# Nanobody edits at the interface with UPF0102 protein KBC76_10005

Target, bacterial UPF0102 protein KBC76_10005: MCPRSSREKGSIGEEIARKYLTEIGFTILDANFHARAGEIDIVAREGEELVFVEVKTAMGTTFGNPAYWVPHWKQRRIILASLTYAHRKGLAQAPMRFDVITVDPERKVFHVRDAFRA

Starting nanobody, numbered sequentially along the chain: QVQLQESGGGLVQAGGSLRLSCAASERLDSNWVVGWFRQGPGKEREFAAAIVLKGDPTYYADSVKGRFTISRDNDKNTVYLQMNSLKPDDTAVYYCAADKQKYLTISRRDSDYDYWGQGTQVTVSS

Predicted structure:
């Protein structure tokens, strides 16, 4: 039996994040969206806003760990992918927001709303 | 009804330090987030830093990361913003804001915070 892969750990964190978002009233529109320029872990809606969510897994540290921050190069790829998504879905007029969710090994969620902007 | 009062603002030379305080009129339990926002001359109000009072996770704007530290003193119902290596671009009115939250959540949006202080002026001279 192979140990659980990093891809499987990421999927568990994304599942926890989707469940949390649904619990607090978001509507999940898509998961694991891929475009040439980048990818988006979760696409959701809160009210009128189209919310693009990056999910990070903490490795047993406190939520002050810099590892849950999204570097600028990845922010750019998420932003470009979000524009592709909105265009393909006919949602180019919707206001857009970028959130980050960190899930720790105890399955606790830390949510940063409007974590970065285009 | 929670009331917030900022203090500690003033005039400081570039490279200097200031510590701002935000005192709450009543005890804020672990279900609160407290943030600092600032508004420079002719600019929109922008996020600087926030702390969730459950376990003290923090988040900082890129423009202040590494220079500013948010902290709290639970016994005094007070949140602090330690500002080091100050630059003229840090000149602003600094506002304390708070919101009652069920989850570990920080928001960079001023509209997500229900309670606001009056603001304290920080002026950084070149």
């Amino acid at each position: 039996m192979c140990p659980r892969s990093s891809r499987e750990k990421g999927s568990i964190g994304e599942e926890i994040a989707r469940k949390y978002l649904t619990e607090i009233g978001f509507t999940i529109l898509d998961a694991n969206f891929h475009a040439r320029a980048g990818e988006i872990d979760i696409v959701a809606r809160e009210g009128e806003e189209l919310v693009f969510v990056e999910v990070k897994t903490a490795m047993g540290t406190t939520f002050g760990n810099p590892a849950y921050w999204v570097p600028h190069w990845k922010q750019r790829r998420i932003i470009l992918a979000s524009l592709t998504y909105a265009h393909r879905k006919g949602l180019a007029q919707a206001p857009m927001r970028f959130d980050v969710i960190t899930v720790d090994p105890e399955r606790k969620v830390f949510h940063v709303r409007d974590a970065f902007r285009a | 009804q929670v009331q917030l009062q900022e203090s500690g603002g003033g005039l400081v030379q570039a490279g200097g330090s200031l510590r701002l305080s935000c005192a709450a009129s009543e005890r804020l339990d672990s279900n609160w987030v407290v943030g600092w926002f600032r508004q420079g001359p002719g600019k929109e109000r922008e996020f600087a830093a926030a702390i969730v009072l459950k376990g003290d996770p923090t988040y900082y704007a890129d423009s202040v990361k590494g220079r500013f530290t948010i902290s709290r003193d639970n016994d005094k119902n007070t949140v602090y913003l330690q500002m080091n290596s100050l630059k003229p671009d840090d000149t602003a009115v600094y506002y304390c804001a708070a919101d009652k939250q069920k989850y570990l959540t920080i928001s960079r949006r001023d509209s997500d915070y229900d309670y606001w202080g009056q603001g304290t002026q920080v002026t950084v001279s070149s």

All structures and effects on binding are computed estimates, and none has been tested experimentally.

## The CDR2 and CDR3 contact surface

The first step combines P57L, Y103Q and R109K. In the starting binder, CDR2 Pro57 touches target Phe63 and Phe110, CDR3 Tyr103 meets helix residues Tyr20 and Ile24, and CDR3 Arg109 forms salt bridges with Glu49 and Asp114. Predicted binding is sharply reduced. The variant cannot be placed reliably, so no edit can be singled out, and the starting design remains the template.

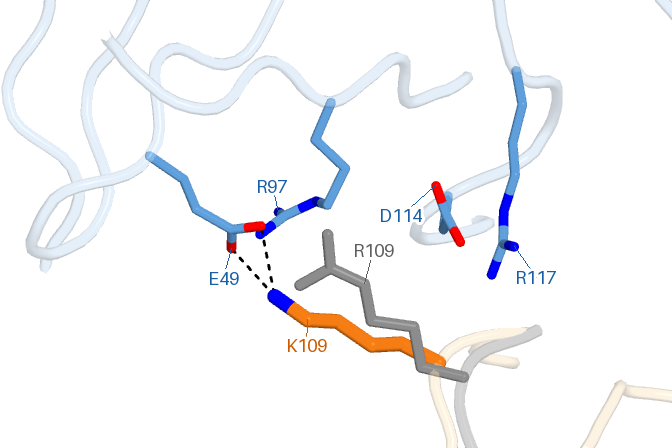
R109K near target Glu49, Arg97 and Asp114, with the old side chain in gray, the new one in orange and target residues in blue. Here and below, any dashes link polar atoms that lie close in one sampled model; a bond that most other predictions lack is treated as absent in the text.

The next step makes S30D and Y59V. CDR1 Ser30 has no stable target contact, while CDR2 Tyr59 lies against target Tyr68, Trp69 and Val112. The modeled interaction benefits, and both edits enter the template. Asp30 stays off the interface, and Val59 exchanges Trp69 for Phe110. Binder Tyr60 gains a backbone hydrogen bond to Tyr68 and Tyr103 bonds to Glu23, while Arg108 loses its bond to the Ala115 backbone. Compact valine may seat CDR2 better on this hydrophobic patch, though Asp30 could also contribute.

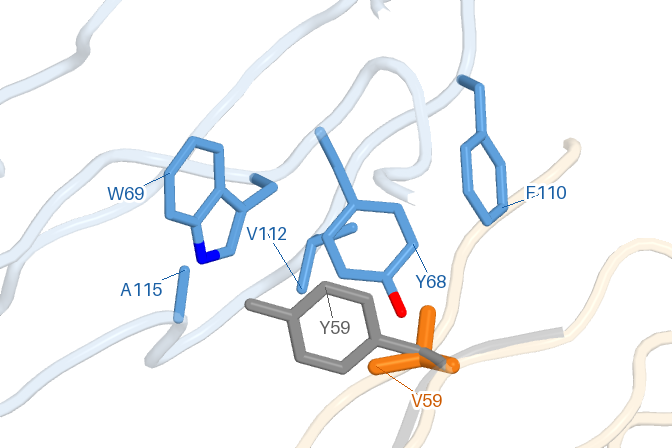
Y59V with target Tyr68, Trp69, Phe110 and Val112.

L104N and I106Y change two CDR3 residues that touch target Phe110 and pair backbone to backbone with its strand, Leu104 at His111 and Ile106 at His111 and Arg113. Adding them should make binding much weaker, and they are dropped. No dependable pose emerges. A polar amide and a bulky ring may be poor substitutes for aliphatic side chains beside Phe110.

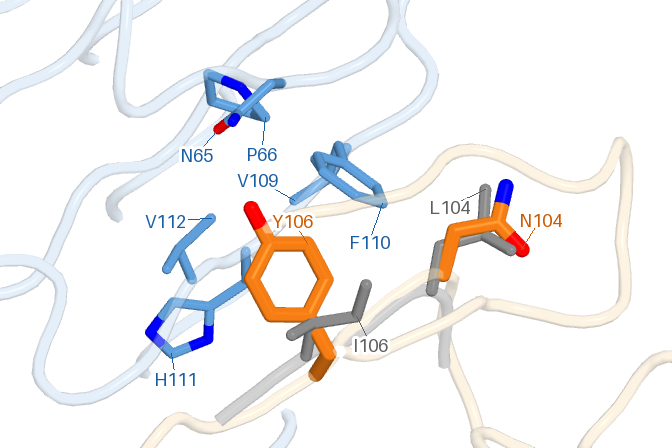
I106Y and L104N with target Phe110, His111 and Val112.

In the T58L and R108P step, CDR2 Thr58 only grazes target Tyr68, whereas CDR3 Arg108 pairs with the Arg113 backbone and touches Asp114 and Ala115. The prediction is a probable impairment, so the template stands. Leu58 reaches target Pro66, but Pro108 retains only Asp114. Proline has no backbone NH, which plausibly explains the lost bond to Arg113.

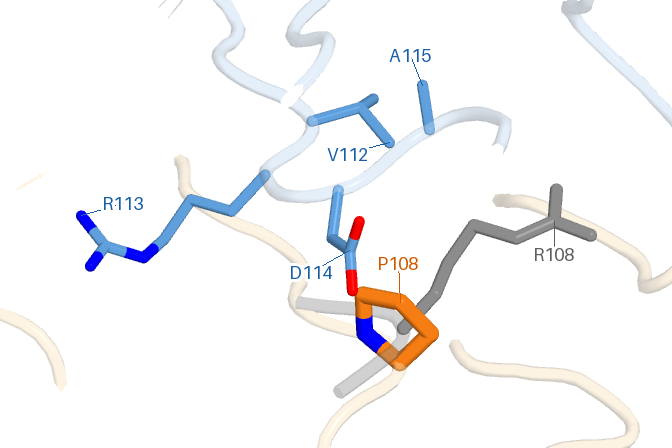
R108P with target Arg113, Asp114 and Ala115.

## The target strand and its flanking residues

V59Y and L104P replace binder Val59, which touches target Tyr68, Phe110 and Val112, and Leu104, which contacts Phe110 and His111. Predicted affinity is greatly reduced, and neither edit is kept. Tyr59 meets Asn65 and Val112 and bonds to the Ala115 backbone, but Pro104 loses steady contact. Binder Tyr60 also releases Tyr68, and Tyr103 leaves Tyr20, suggesting that both loops are displaced.

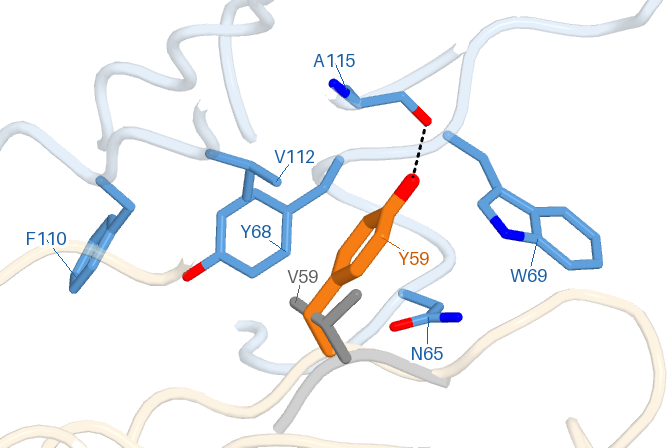
V59Y with target Asn65, Tyr68, Val112 and Ala115.

V59Y next accompanies T105L and R109Y. Besides Val59 on its hydrophobic patch, these alter binder Thr105, against target His111 and Arg113, and Arg109, bridged to Glu49 and Asp114. Binding drops steeply, per model, and the template is unchanged. The pose is too uncertain to interpret, although neutral tyrosine cannot reproduce arginine's salt bridges.

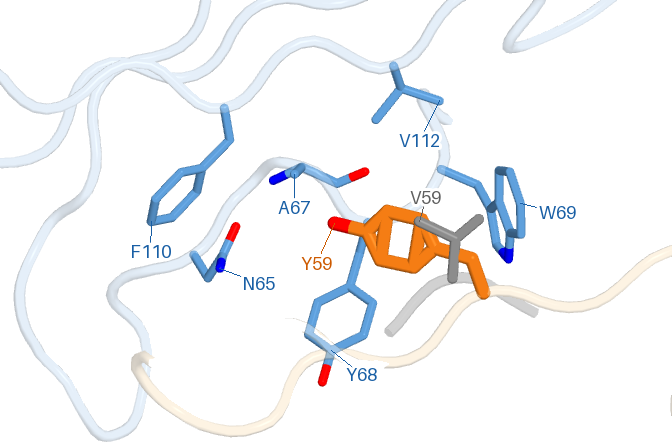
V59Y with target Tyr68, Phe110 and Val112.

D99V and T105V both lie in CDR3, where Asp99 has no steady target contact and Thr105 touches target His111 and Arg113. Predicted binding improves, and both edits are carried forward. Val99 remains off the interface and Val105 keeps the same partners, so contacts do not explain the gain. Valine preserves threonine's shape and favors extended backbone, which may suit the strand pairing, but either edit could be responsible.

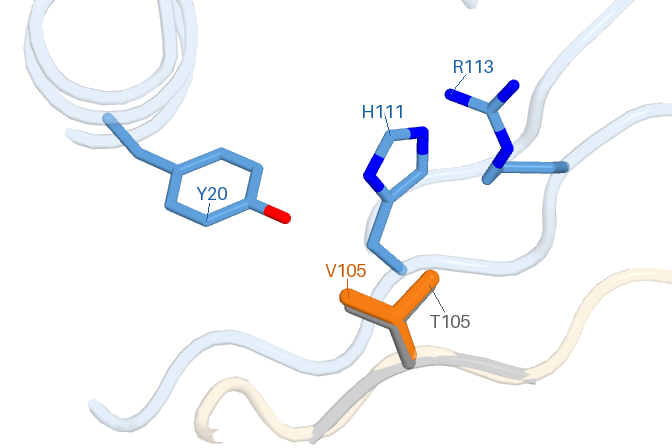
T105V with target Tyr20, His111 and Arg113.

V59S and L104I act on binder Val59, against target Tyr68, Phe110 and Val112, and Leu104, which now touches Lys108 as well as Phe110 and His111. The modeled interaction suffers badly, and the pair is discarded. Ile104 keeps Phe110 and the His111 bond, whereas Ser59 loses stable contact and the Tyr60 bond to Tyr68 disappears. Serine is probably too small and polar for this patch.

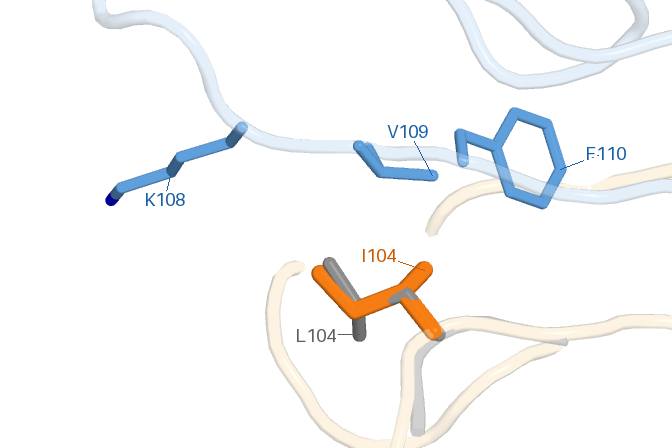
L104I with target Lys108, Val109 and Phe110.

P57S and R109K replace the binder proline on target Phe110 and the arginine bridging Glu49 and Asp114. These edits should make binding far weaker and are not retained. Ser57 still touches Phe110, but Lys109 forms a salt bridge only with Glu49. Arginine's broad guanidinium group may be needed to span both acids, and losing proline's rigidity may add to the cost.

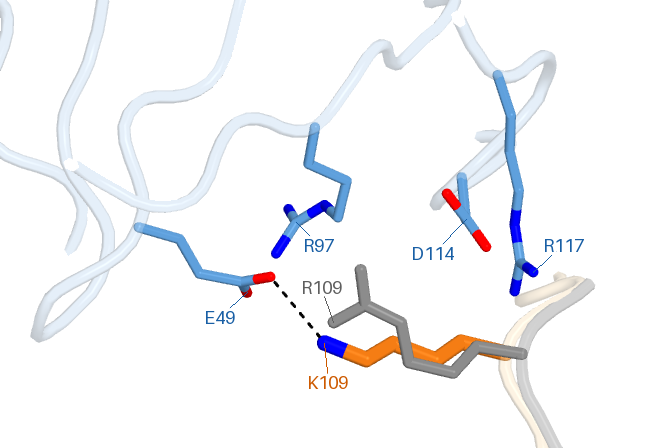
R109K with target Glu49, Arg97, Asp114 and Arg117.

## The Tyr68 loop and the Tyr20 helix

V59I and Y103A enlarge the binder residue on target Tyr68, Phe110 and Val112 and shorten the one on Tyr20 and Ile24. A large impairment is predicted, leaving the template as it is. Ile59 loses Tyr68, as does the Tyr60 backbone, and Ala103 has no steady partner. Removing the ring likely leaves the hydrophobic helix surface uncovered.

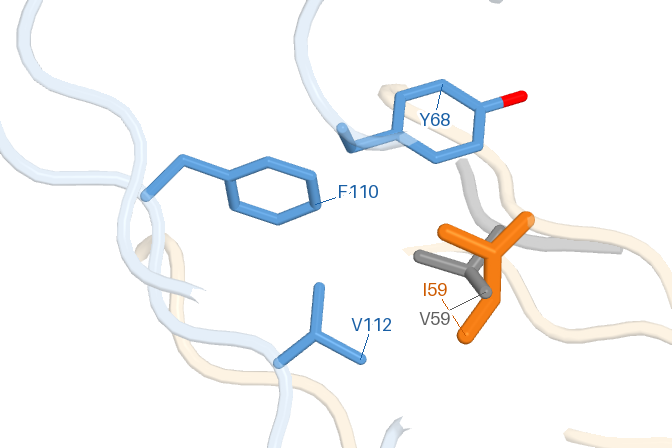
V59I with target Tyr68, Phe110 and Val112.

The following step combines V59Y, L104P and V105T. Binder Val59 covers target Tyr68, Phe110 and Val112, while Leu104 and Val105 follow the strand between Lys108 and Arg113. Computed affinity is much reduced, and the edits are set aside. Tyr59 loses Phe110, Pro104 disengages and Thr105 keeps only His111. Binder Tyr60, Tyr103 and Arg109 each lose a partner too, consistent with a disturbance spreading across the interface.

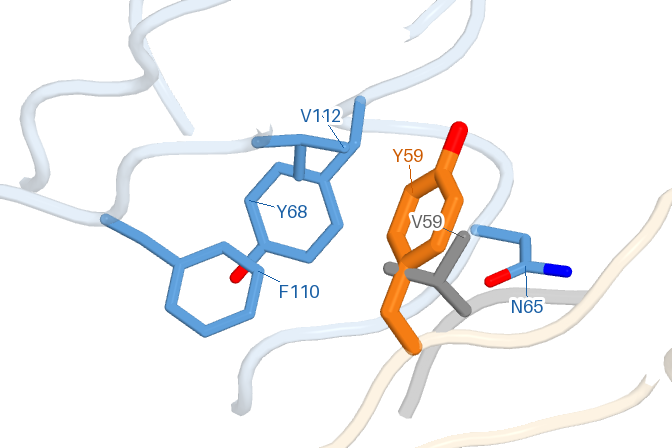
V59Y with target Asn65, Tyr68, Phe110 and Val112.

T58L, Y103T and I106L alter a marginal contact with target Tyr68, the ring on Tyr20 and Ile24, and the strand-paired residue on Phe110. Binding falls markedly, per model, so the template is retained. Leu58 skims target Gly64 to Pro66, and binder Val59 shifts from Tyr68 to Asn65. Leu106 preserves the old contacts, but Thr103 loses Ile24. Poorer helix coverage and a shifted CDR2 are both plausible causes.

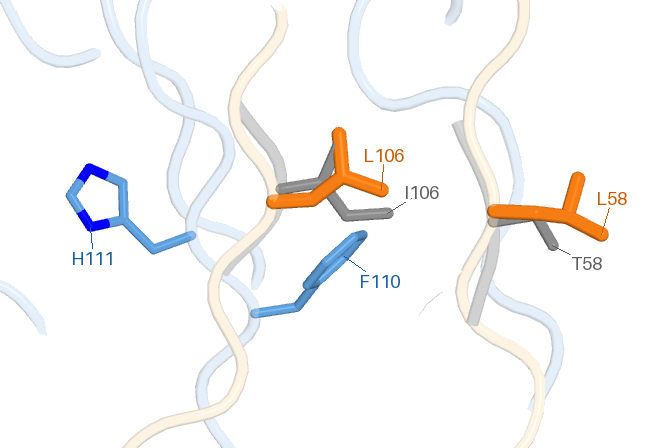
I106L and T58L, shown with target Phe110 and His111.

V59L, Y103I and R109S affect three separate sites: binder Val59 on the Tyr68 patch, Tyr103 on the helix, and Arg109 between target Glu49 and Asp114. Predicted binding is severely reduced, and none is adopted. The model finds no consistent placement. Serine's lack of charge and reach is one possible contributor.

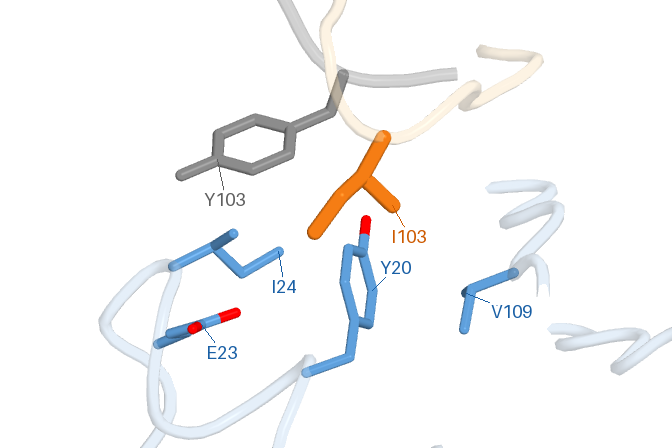
Y103I with target Tyr20, Glu23, Ile24 and Val109.

## CDR positions in and around the interface

V33T in CDR1, D56G in CDR2 and Q101T in CDR3 all replace residues with no steady target contact. The predicted interaction benefits, and all three join the template. The new residues also stay clear of the target, so contacts offer no explanation. An indirect effect on loop shape or charge is possible.

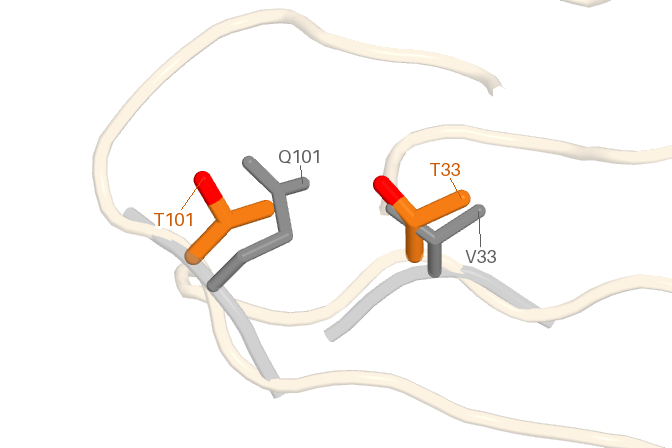
V33T and Q101T, with no target residue near enough to be drawn.

L104V and V105Y change binder Leu104, on target Phe110 and bonded to His111, and Val105, on His111 and Arg113. They should make binding much weaker and are dropped. Val104 now touches Arg113 and loses the backbone bond, while Tyr105 meets Phe110 and His111. Binder Val59 loses Val112, and Tyr60 loses Tyr68. The exchange of partners suggests that CDR3 has slipped out of alignment with the strand.

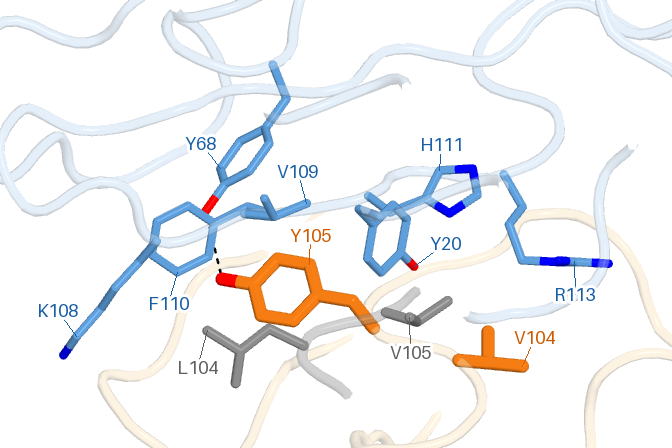
V105Y and L104V with target Phe110, His111 and Arg113.

V52L joins V59Y and L104P in the next step. CDR2 Val52 only brushes target Phe110, which binder Val59 and Leu104 both contact. A substantial impairment is again predicted, and the template stands. Leu52 settles against Phe110, and this time Pro104 retains Phe110 and the His111 bond. Tyr59 trades Phe110 for Ala115, and the backbone bond to Tyr68 passes from binder Tyr60 to Thr58. Detachment of Pro104 therefore cannot account for every loss with this pair, and a repositioned CDR2 may matter too.

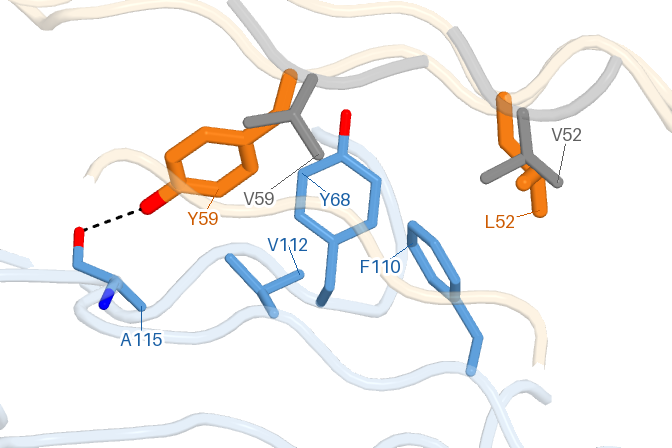
V59Y and V52L with target Tyr68, Phe110, Val112 and Ala115.

Y103D and V105L replace the binder ring on target Tyr20 and Ile24 and the valine on His111 and Arg113. Modeled affinity is strongly reduced, and the pair is discarded. Asp103 keeps only Tyr20 and Leu105 only Arg113. Binder Val59, Tyr60 and Arg109 lose Val112, Tyr68 and the Asp114 salt bridge, respectively. Aspartate probably suits a hydrophobic surface near acidic Glu23 poorly, and leucine may fit the strand less well.

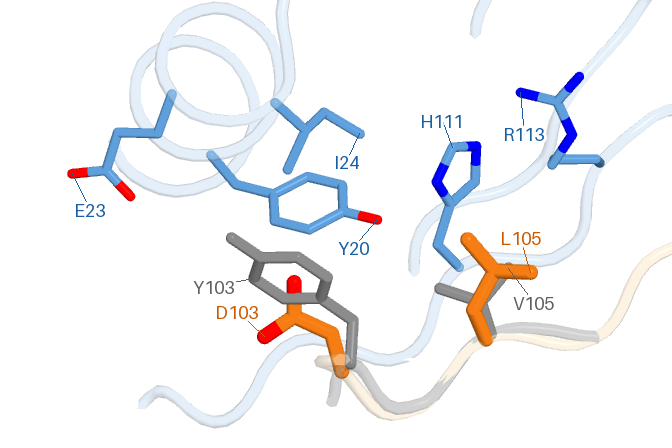
V105L and Y103D with target Tyr20, Glu23, Ile24, His111 and Arg113.

V59L, I106T and R109Y alter binder Val59 and Ile106, both on target Phe110, and Arg109, bridged to Glu49 and Asp114. Binding drops sharply, per model, and the template is unchanged. No trustworthy pose results. Lost charge pairing and reduced hydrophobic cover are both possible reasons.

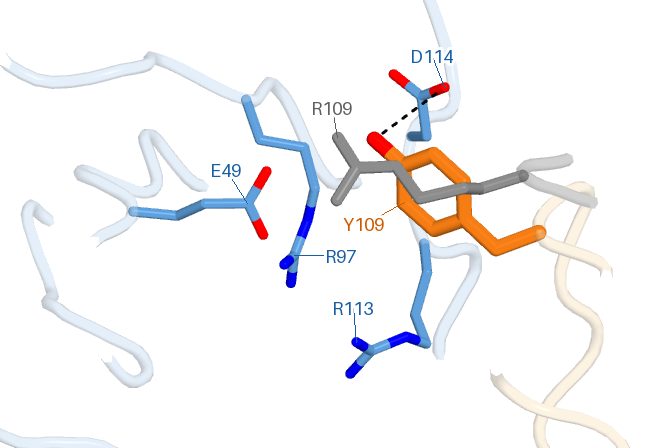
R109Y with target Glu49, Arg97, Arg113 and Asp114.

## The resulting interface

The best design carries S30D, V33T, D56G, Y59V, D99V, Q101T and T105V. Its interface is modeled with confidence, and its predicted binding is far better than that of the starting nanobody.

Final sequence: QVQLQESGGGLVQAGGSLRLSCAASERLDDNWTVGWFRQGPGKEREFAAAIVLKGGPTVYADSVKGRFTISRDNDKNTVYLQMNSLKPDDTAVYYCAAVKTKYLVISRRDSDYDYWGQGTQVTVSS

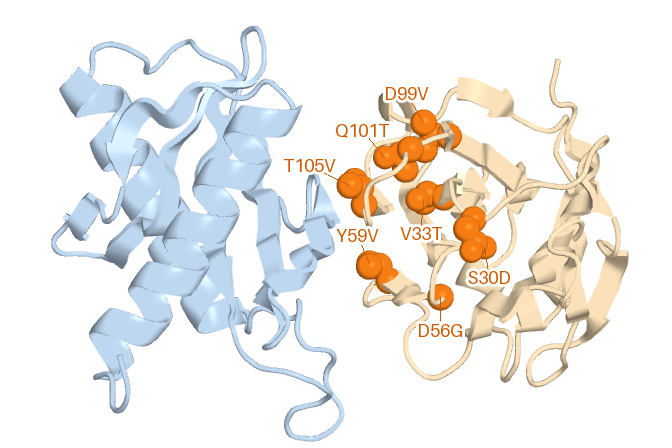
The final complex, with the target in pale blue, the binder in pale orange and side chains that differ from the start as orange spheres.

Every step changes several residues, so preferences at single positions are inferences. The predictions favor a CDR3 whose backbone pairs with target His111 and Arg113 through binder positions 104, 106 and 108. Leu104 and Ile106 supply aliphatic cover for target Phe110, with a small branched residue, preferably valine, between them. On either side, binder Tyr103 lays an aromatic ring on the helix, and Arg109 spans Glu49 and Asp114. Binder Asp112 adds a salt bridge to target Arg113, although it is never varied.

In CDR2, the predictions favor Pro57 against target Phe110 and compact, hydrophobic Val59 among Tyr68, Phe110 and Val112, with the neighboring Tyr60 backbone bonded to Tyr68. They disfavor proline at binder positions 104 and 108, larger side chains at 105, larger or polar ones at 59, loss of the ring at 103, and replacement of Arg109, even by lysine. The predicted gains come from conserving this core, placing valine at 59 and 105, and varying loop positions that do not touch the target.